Target, a bacterial S-adenosylmethionine tRNA ribosyltransferase (possibly one domain of it): MGTLEDMVIAACVLEMARERGPGKTLCPSEVARRLDPEDWEPLMPRVRLAAAKLAAERKVRVTQQGVEVDPLLVSGPFRIGVVAAE

Starting nanobody: QVQLQESGGGLVQAGGSLRLSCAASGSLSSFLYFGWYRQAPGKQRELVAVIIGDEAQYADSVKGRFTISRDNAKNTVYLQMDSLRPEDTAVYYCNAISRSNPRDAYWGQGTQVTVSS

A model of the two together, with the target as the first chain:
């Protein structure tokens, strides 16, 4: 019914990363499923884009097989986690 | 059913501050997220702030000036508005999305904010 806003998706990525905590990760599909469990697959490109923007702002960390990557430059699945403290 | 009621609007000089409240008639735990929208005359309603858990996001036009927060014990969501500008003049609406059915949205009736120069 209503339009799912990009700001909501970004907030959800942040909250779920925080909930998962340091040293752990989540995949973009977990975010999409929370926001629209009945029809989550169409949200996947928007969730991936939100994660990429947040990573560029250094608010989340995006990895593939444990290695930090730029999600705009890689293909395939990636993981989202909190930014490690120094 | 859950009802949302906004309060705290009014007339304020540019540069001033207001704090809006959105009181829910039931527990905030039944909702996935909360937002504040605004609608100025002749414009479409726009989302200015959203909160899920403890994480918030803001429209660029209000970032750094507005702060959304929640108090679960009081079943209330707030919008602190600082450094107000005449272009912030609008009716502000509280919005909540059902956790069990995220396509269900609840809206308050709105509160007027008027910022004079």
């Amino acid at each position: 019914m209503g339009t799912l806003e990009d700001m909501v998706i970004a907030a959800c990525v942040l909250e779920m990363a925080r909930e998962r905590g340091p040293g752990k990760t989540l995949c973009p599909s977990e975010v999409a499923r929370r926001l629209d469990p009945e029809d989550w697959e169409p949200l996947m490109p928007r969730v991936r884009l939100a994660a990429a923007k947040l990573a560029a702002e250094r608010k989340v960390r995006v990895t593939q097989q444990g290695v930090e990557v730029d999600p705009l430059l890689v293909s395939g699945p990636f993981r989202i986690g909190v930014v490690a403290a120094e | 059913q859950v009802q949302l009621q906004e309060s705290g609007g009014g007339l304020v000089q540019a540069g001033g501050s207001l704090r809006l409240s959105c009181a829910a008639s039931g527990s905030l735990s039944s909702f996935l997220y909360f937002g504040w929208y605004r609608q100025a005359p002749g414009k479409q309603r726009e989302l200015v702030a959203v909160i899920i858990g403890d994480e918030a996001q803001y429209a660029d036009s209000v970032k750094g000036r507005f702060t959304i927060s929640r108090d679960n014990a009081k079943n209330t969501v707030y919008l602190q508005m600082d450094s107000l500008r005449p272009e912030d003049t609008a009716v502000y609406y509280c919005n909540a999305i059902s956790r069990s059915n995220p396509r269900d949205a609840y809206w308050g009736q709105g509160t007027q904010v008027t910022v004079s120069s």

The site is largely helical. Target Met7, Val8, Ala11, Cys12 and Leu14 offer a nonpolar surface, followed by charged Glu15 and Arg18. Another stretch runs from Arg34 and Leu35 into an acidic loop beginning at Asp36. Both chains are numbered sequentially, without an antibody numbering scheme. All structures and outcomes here are computed, so each verdict on binding is a prediction, not a measurement.

## Design 1: position 57

Problem: Binder Gln57, in CDR2, rests against target Met7, Ala10 and Ala11. What does p.Gln57Glu do?

Solution: It gives a poorer predicted binder. Glu57 keeps those neighbors, so the cost may come from placing an unpaired charge on a nonpolar surface.

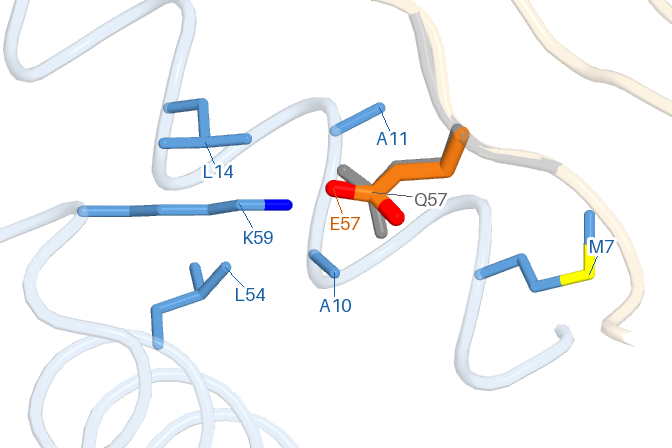
The p.Gln57Glu swap near target Met7, Ala10 and Ala11, with the old side chain gray, the new one orange and target residues blue. Only one of the repeated predictions is pictured each time, with dashes for its possible hydrogen bonds; some don't hold up in repeat predictions, and the text doesn't count them.

## Design 2: position 32

Problem: Binder Leu32, in CDR1, lies against target Arg34 and Leu35. Does p.Leu32Ile matter?

Solution: The swap is predicted to impair binding severely, and no reliable pose emerges. Isoleucine branches nearer the backbone, which may spoil a close fit.

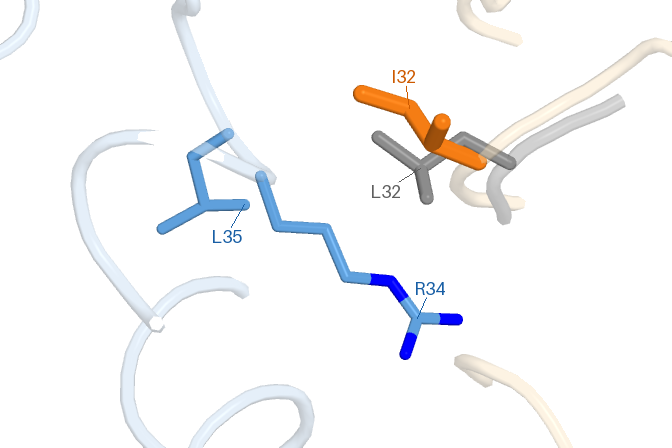
The p.Leu32Ile swap beside target Arg34 and Leu35.

## Design 3: position 103

Problem: Binder Arg103, in CDR3, forms a salt bridge with target Asp36. How does p.Arg103Gln fare?

Solution: It is far inferior by the score. Gln103 loses the bridge and only grazes target Glu38, suggesting that this acidic loop prefers a positive partner.

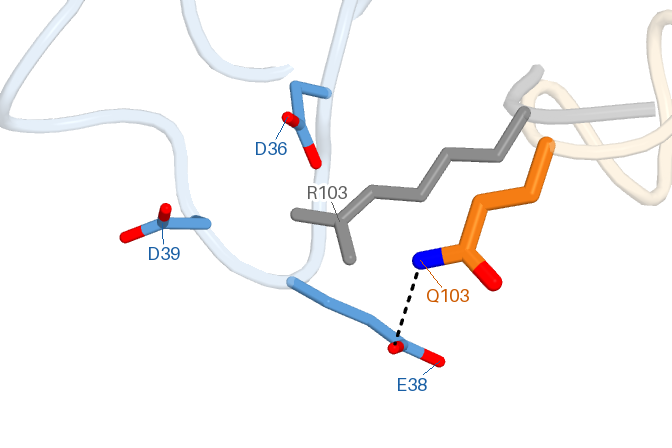
The p.Arg103Gln swap near target Asp36, Glu38 and Asp39.

## Design 4: position 33

Problem: Binder Tyr33, in CDR1, contacts target Val8. What follows from p.Tyr33Leu?

Solution: This is a much poorer predicted binder, with no dependable placement on the target. Leucine is nonpolar but probably cannot fill the space of the aromatic ring.

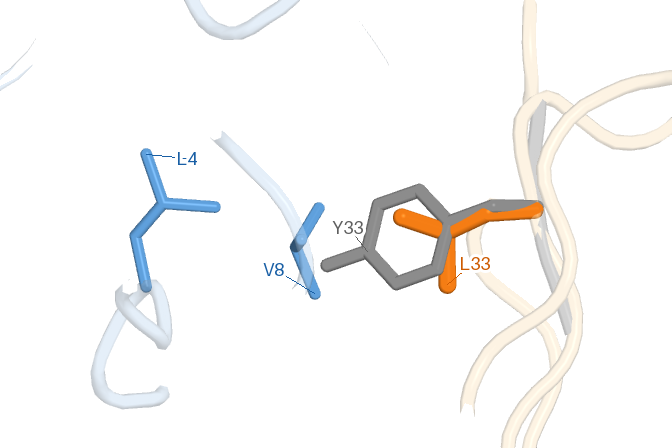
The p.Tyr33Leu variant laid onto the earlier pose, near target Leu4 and Val8.

## Design 5: position 54

Problem: Binder Asp54, in CDR2, has a backbone hydrogen bond with target Glu15 and lies against Arg18 in a salt bridge. What about p.Asp54Glu?

Solution: The swap is predicted to improve binding, making this the best design so far. Glu54 keeps those interactions, while binder Glu55 loses its own bridge to Arg18. The longer side chain may meet the arginine more comfortably.

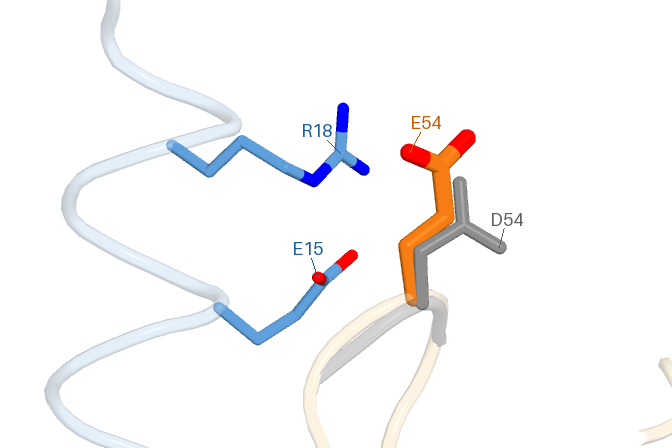
The p.Asp54Glu swap beside target Glu15 and Arg18.

## Design 6: positions 55 and 102

Problem: Binder Glu55 (CDR2) touches target Leu14 and the like-charged Glu15, while binder Pro102 (CDR3) meets target Pro37. What does p.Glu55Ala + p.Pro102Val do?

Solution: The pair is predicted to be neutral and is not kept. Ala55 retains its neighbors, sheds the charge clash and gains a backbone hydrogen bond with Glu15. Val102 contacts target Met1 instead, and binder Gln57 reaches Leu14. The swaps may each matter little, or may cancel.

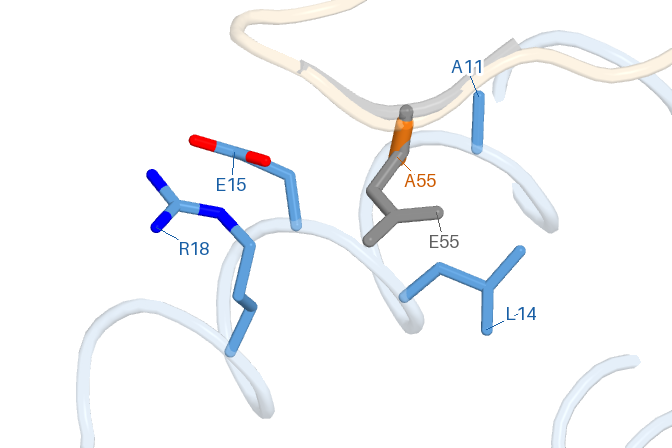
The p.Glu55Ala swap near target Leu14, Glu15 and Arg18.

## Design 7: position 105

Problem: Binder Ala105, in CDR3, has no lasting target contact. Does p.Ala105Gln change anything?

Solution: It is expected to hurt. Gln105 merely brushes target Gly2, which does not explain the loss.

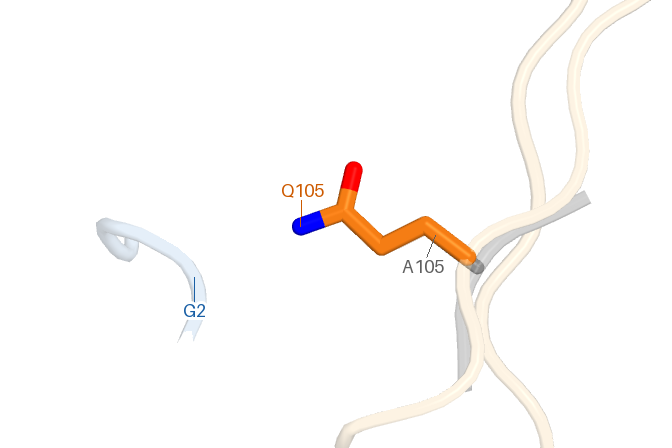
The p.Ala105Gln swap near target Gly2.

## Design 8: positions 33 and 52

Problem: Binder Tyr33 meets target Val8, and binder Ile52 (CDR2) sits on target Ala11, Cys12 and Glu15. How does p.Tyr33Lys + p.Ile52Thr compare?

Solution: The pair is predicted to be strongly deleterious, and the pose becomes uncertain. Both swaps bring polar groups to a largely nonpolar surface, a plausible cause, though their effects cannot be separated.

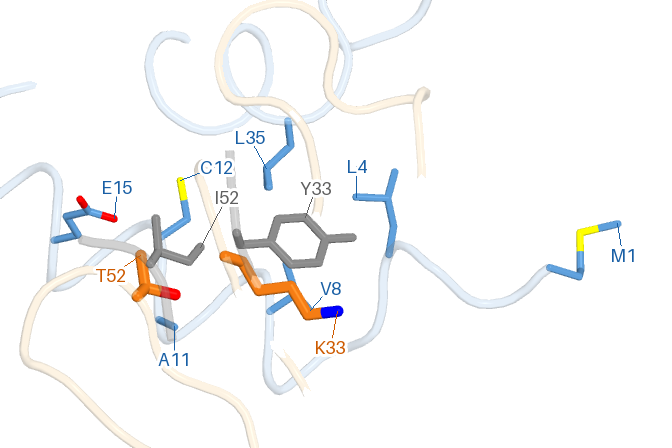
The p.Tyr33Lys + p.Ile52Thr swaps near target Val8, Ala11, Cys12 and Glu15.

## Design 9: position 52

Problem: Binder Ile52 still covers target Ala11, Cys12 and Glu15. What happens with p.Ile52Val?

Solution: The result is a better predicted binder and becomes the best design so far. Val52 holds the same contacts with one carbon fewer, perhaps fitting the helix more easily while staying nonpolar.

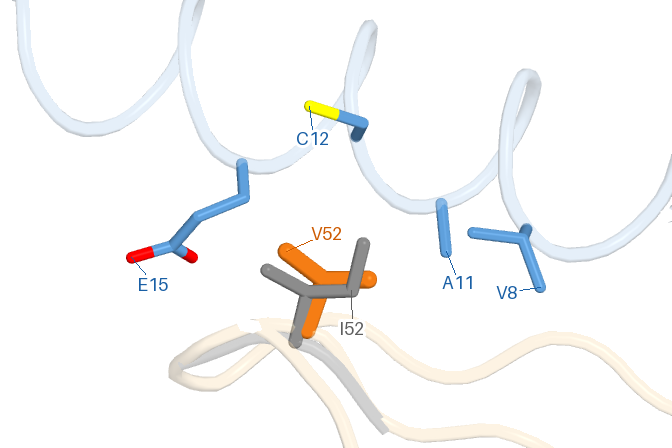
The p.Ile52Val swap beside target Ala11, Cys12 and Glu15.

## Design 10: position 103

Problem: Binder Arg103 pairs with target Asp36. What is the effect of p.Arg103Tyr?

Solution: It is predicted to impair binding. Tyr103 hydrogen-bonds to Asp36 and leans on target Met1, while binder Pro102 loses a contact with target Leu35. As with glutamine, a neutral side chain seems an inadequate substitute for the charge.

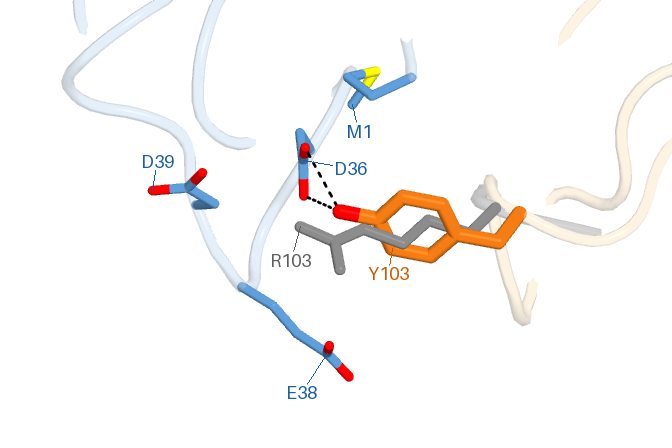
The p.Arg103Tyr swap near target Met1 and Asp36.

## Design 11: positions 57 and 105

Problem: Binder Gln57 touches target Met7, Ala10 and Ala11, and binder Ala105 has no regular partner. What does p.Gln57Glu + p.Ala105Gln give?

Solution: This design is inferior by the score, although Glu57 adds target Leu14 and a salt bridge to target Lys59. Gln105 just skims target Thr3. Each swap was unfavorable alone earlier, and the new bridge does not rescue the pair.

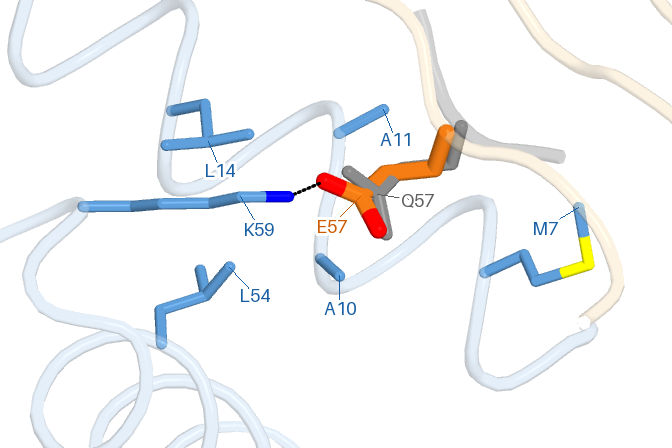
The p.Gln57Glu swap near target Met7, Leu14 and Lys59.

## Design 12: position 32

Problem: Binder Leu32 nestles against target Arg34 and Leu35. How does p.Leu32Phe fare?

Solution: It is expected to hurt greatly. Phe32 keeps those neighbors and adds target Val8 and Cys12, and binder Glu55 regains its bridge to Arg18. The contacts do not explain the loss, but alongside the isoleucine result it suggests a space suited to leucine's shape.

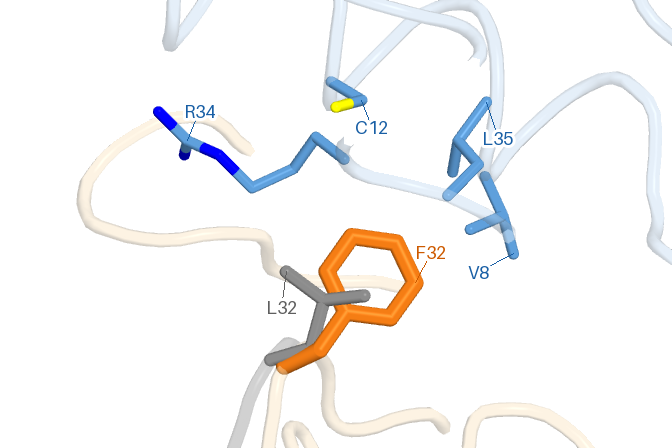
The p.Leu32Phe swap among target Val8, Cys12, Arg34 and Leu35.

## Design 13: position 50

Problem: Binder Val50, in CDR2, presses on target Met7 and Val8. What comes of p.Val50Tyr?

Solution: A far poorer predicted binder results, with no trustworthy pose. There is probably too little room for a ring against the helix.

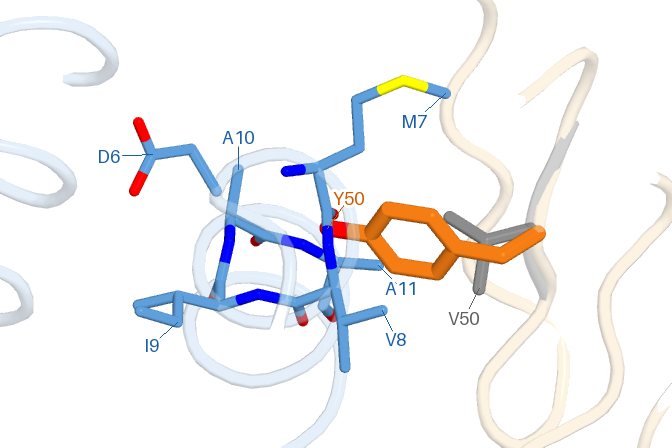
The p.Val50Tyr variant laid onto the earlier pose, near target Met7 and Val8.

## Design 14: position 58

Problem: Binder Tyr58, in CDR2, only grazes target Met7. Does p.Tyr58Gly matter?

Solution: The swap is predicted to be deleterious, though the faint contact remains. The cause may lie within the nanobody, since glycine removes side-chain packing and loosens the backbone.

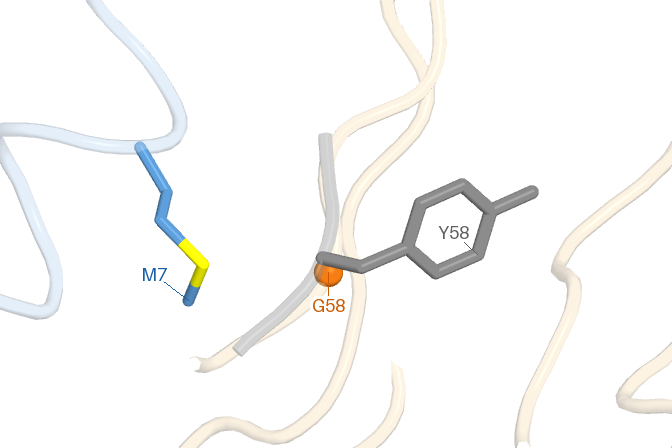
The p.Tyr58Gly swap near target Met7.

## Design 15: positions 31 and 57

Problem: Binder Phe31 (CDR1) makes no consistent target contact, while binder Gln57 meets target Met7, Ala10 and Ala11. What about p.Phe31Tyr + p.Gln57Glu?

Solution: The pair is predicted to impair binding. Tyr31 also lacks a steady partner, and Glu57 adds target Leu14 and the Lys59 bridge. Binder Glu55 gains contact with Arg18, while Pro102 loses Leu35. These shifts do not identify the swap responsible.

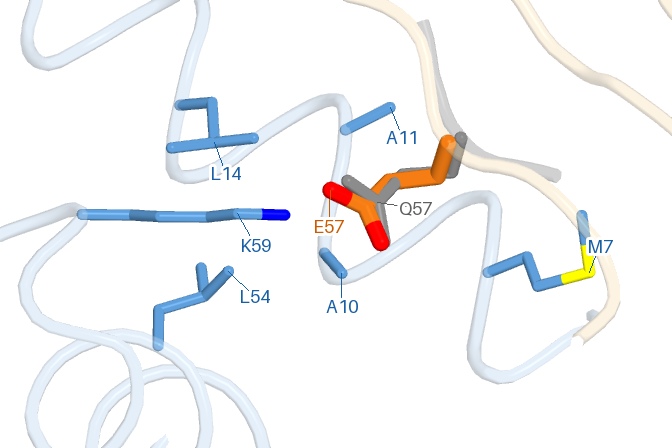
The p.Gln57Glu swap beside target Ala10, Leu14 and Lys59.

## Design 16: position 57

Problem: Binder Gln57 lies along target Met7, Ala10 and Ala11. What does p.Gln57His do?

Solution: By the score it is greatly inferior, and no convincing pose is found. A rigid ring may fit poorly where a flexible chain can follow the helix.

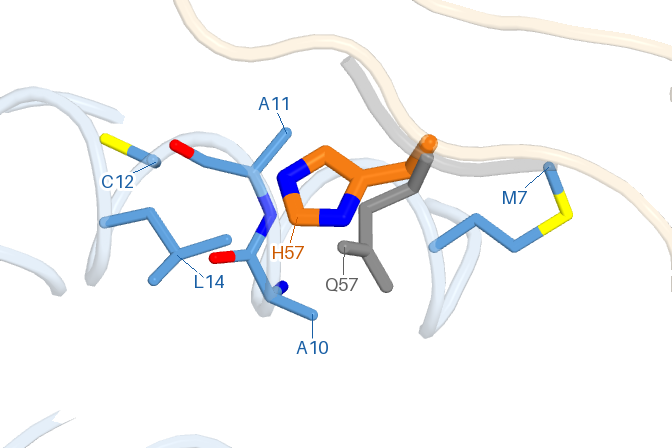
The p.Gln57His variant laid onto the earlier pose, near target Met7, Ala10 and Ala11.

## Design 17: positions 56 and 57

Problem: Binder Ala56 (CDR2) has no stable target contact, and its neighbor Gln57 touches target Met7, Ala10 and Ala11. How does p.Ala56Thr + p.Gln57Glu compare?

Solution: The pair is expected to hurt badly. Thr56 brushes target Leu14, and Glu57 keeps the old contacts without bridging to Lys59. Binder Arg103 gains a bridge to target Glu38. The branched threonine might disturb CDR2, but it is not tested alone.

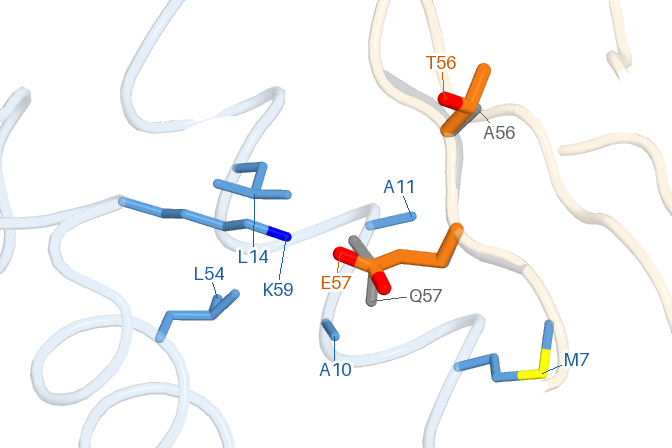
The p.Ala56Thr + p.Gln57Glu swaps near target Met7, Ala11 and Leu14.

## Design 18: positions 57 and 97

Problem: Binder Gln57 rests on target Met7, Ala10 and Ala11, while binder Ile97 (CDR3) makes no lasting target contact. What follows from p.Gln57Glu + p.Ile97Val?

Solution: The pair is predicted to be beneficial, giving the best design so far. Glu57 adds target Leu14 and the Lys59 bridge, binder Glu55 meets Arg18, and Val97 remains without a steady partner. The same gains appear in design 15, so they cannot explain the improvement alone. Val97 may adjust the nanobody's internal packing, but the credit belongs to the pair.

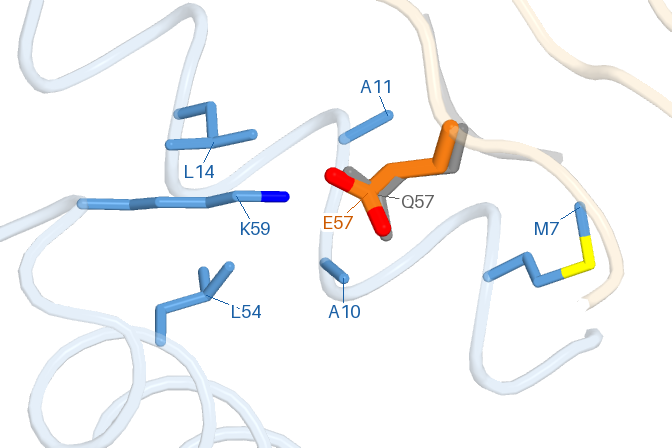
The p.Gln57Glu swap near target Met7, Ala11, Leu14 and Lys59.

## What the target wants

The best design overall carries p.Ile52Val + p.Asp54Glu + p.Gln57Glu + p.Ile97Val. It is a far better predicted binder than the starting nanobody, with a confidently modeled interface.

Final sequence: QVQLQESGGGLVQAGGSLRLSCAASGSLSSFLYFGWYRQAPGKQRELVAVIVGEEAEYADSVKGRFTISRDNAKNTVYLQMDSLRPEDTAVYYCNAVSRSNPRDAYWGQGTQVTVSS

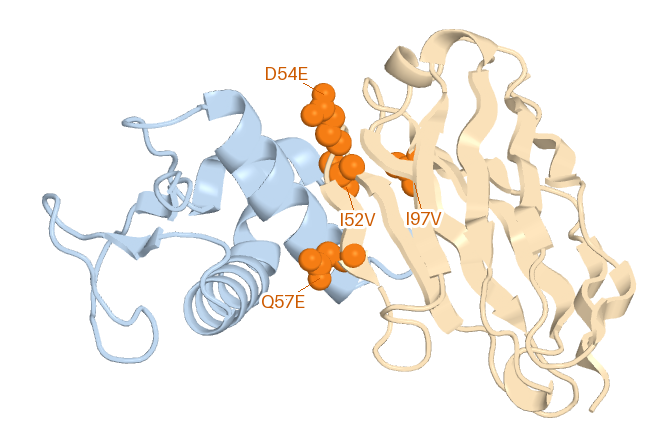
The whole final complex, with the target pale blue, the binder pale orange and side chains that differ from the start as orange spheres.

The predictions favor a closely fitted nonpolar center: binder Leu32 against target Arg34 and Leu35, aromatic Tyr33 on target Val8, and small valines at binder positions 50 and 52 along the helix. Binder framework residues Tyr37 and Leu47 also meet target Glu5, though neither is varied.

Around that center, they favor complementary charges, with binder Glu54 facing target Arg18 and binder Arg103 facing target Asp36. Binder Glu57 can pair with target Lys59, but is favored only in the design that also carries Val97.

They argue against rings at binder positions 32, 50 and 57, isoleucine at 32, leucine at 33, polar replacements at 33 and 52 together, and loss of the charge at 103. They also favor keeping binder Tyr58 and Ala105, despite little or no target contact. On this surface, added contacts alone do not ensure better predicted binding.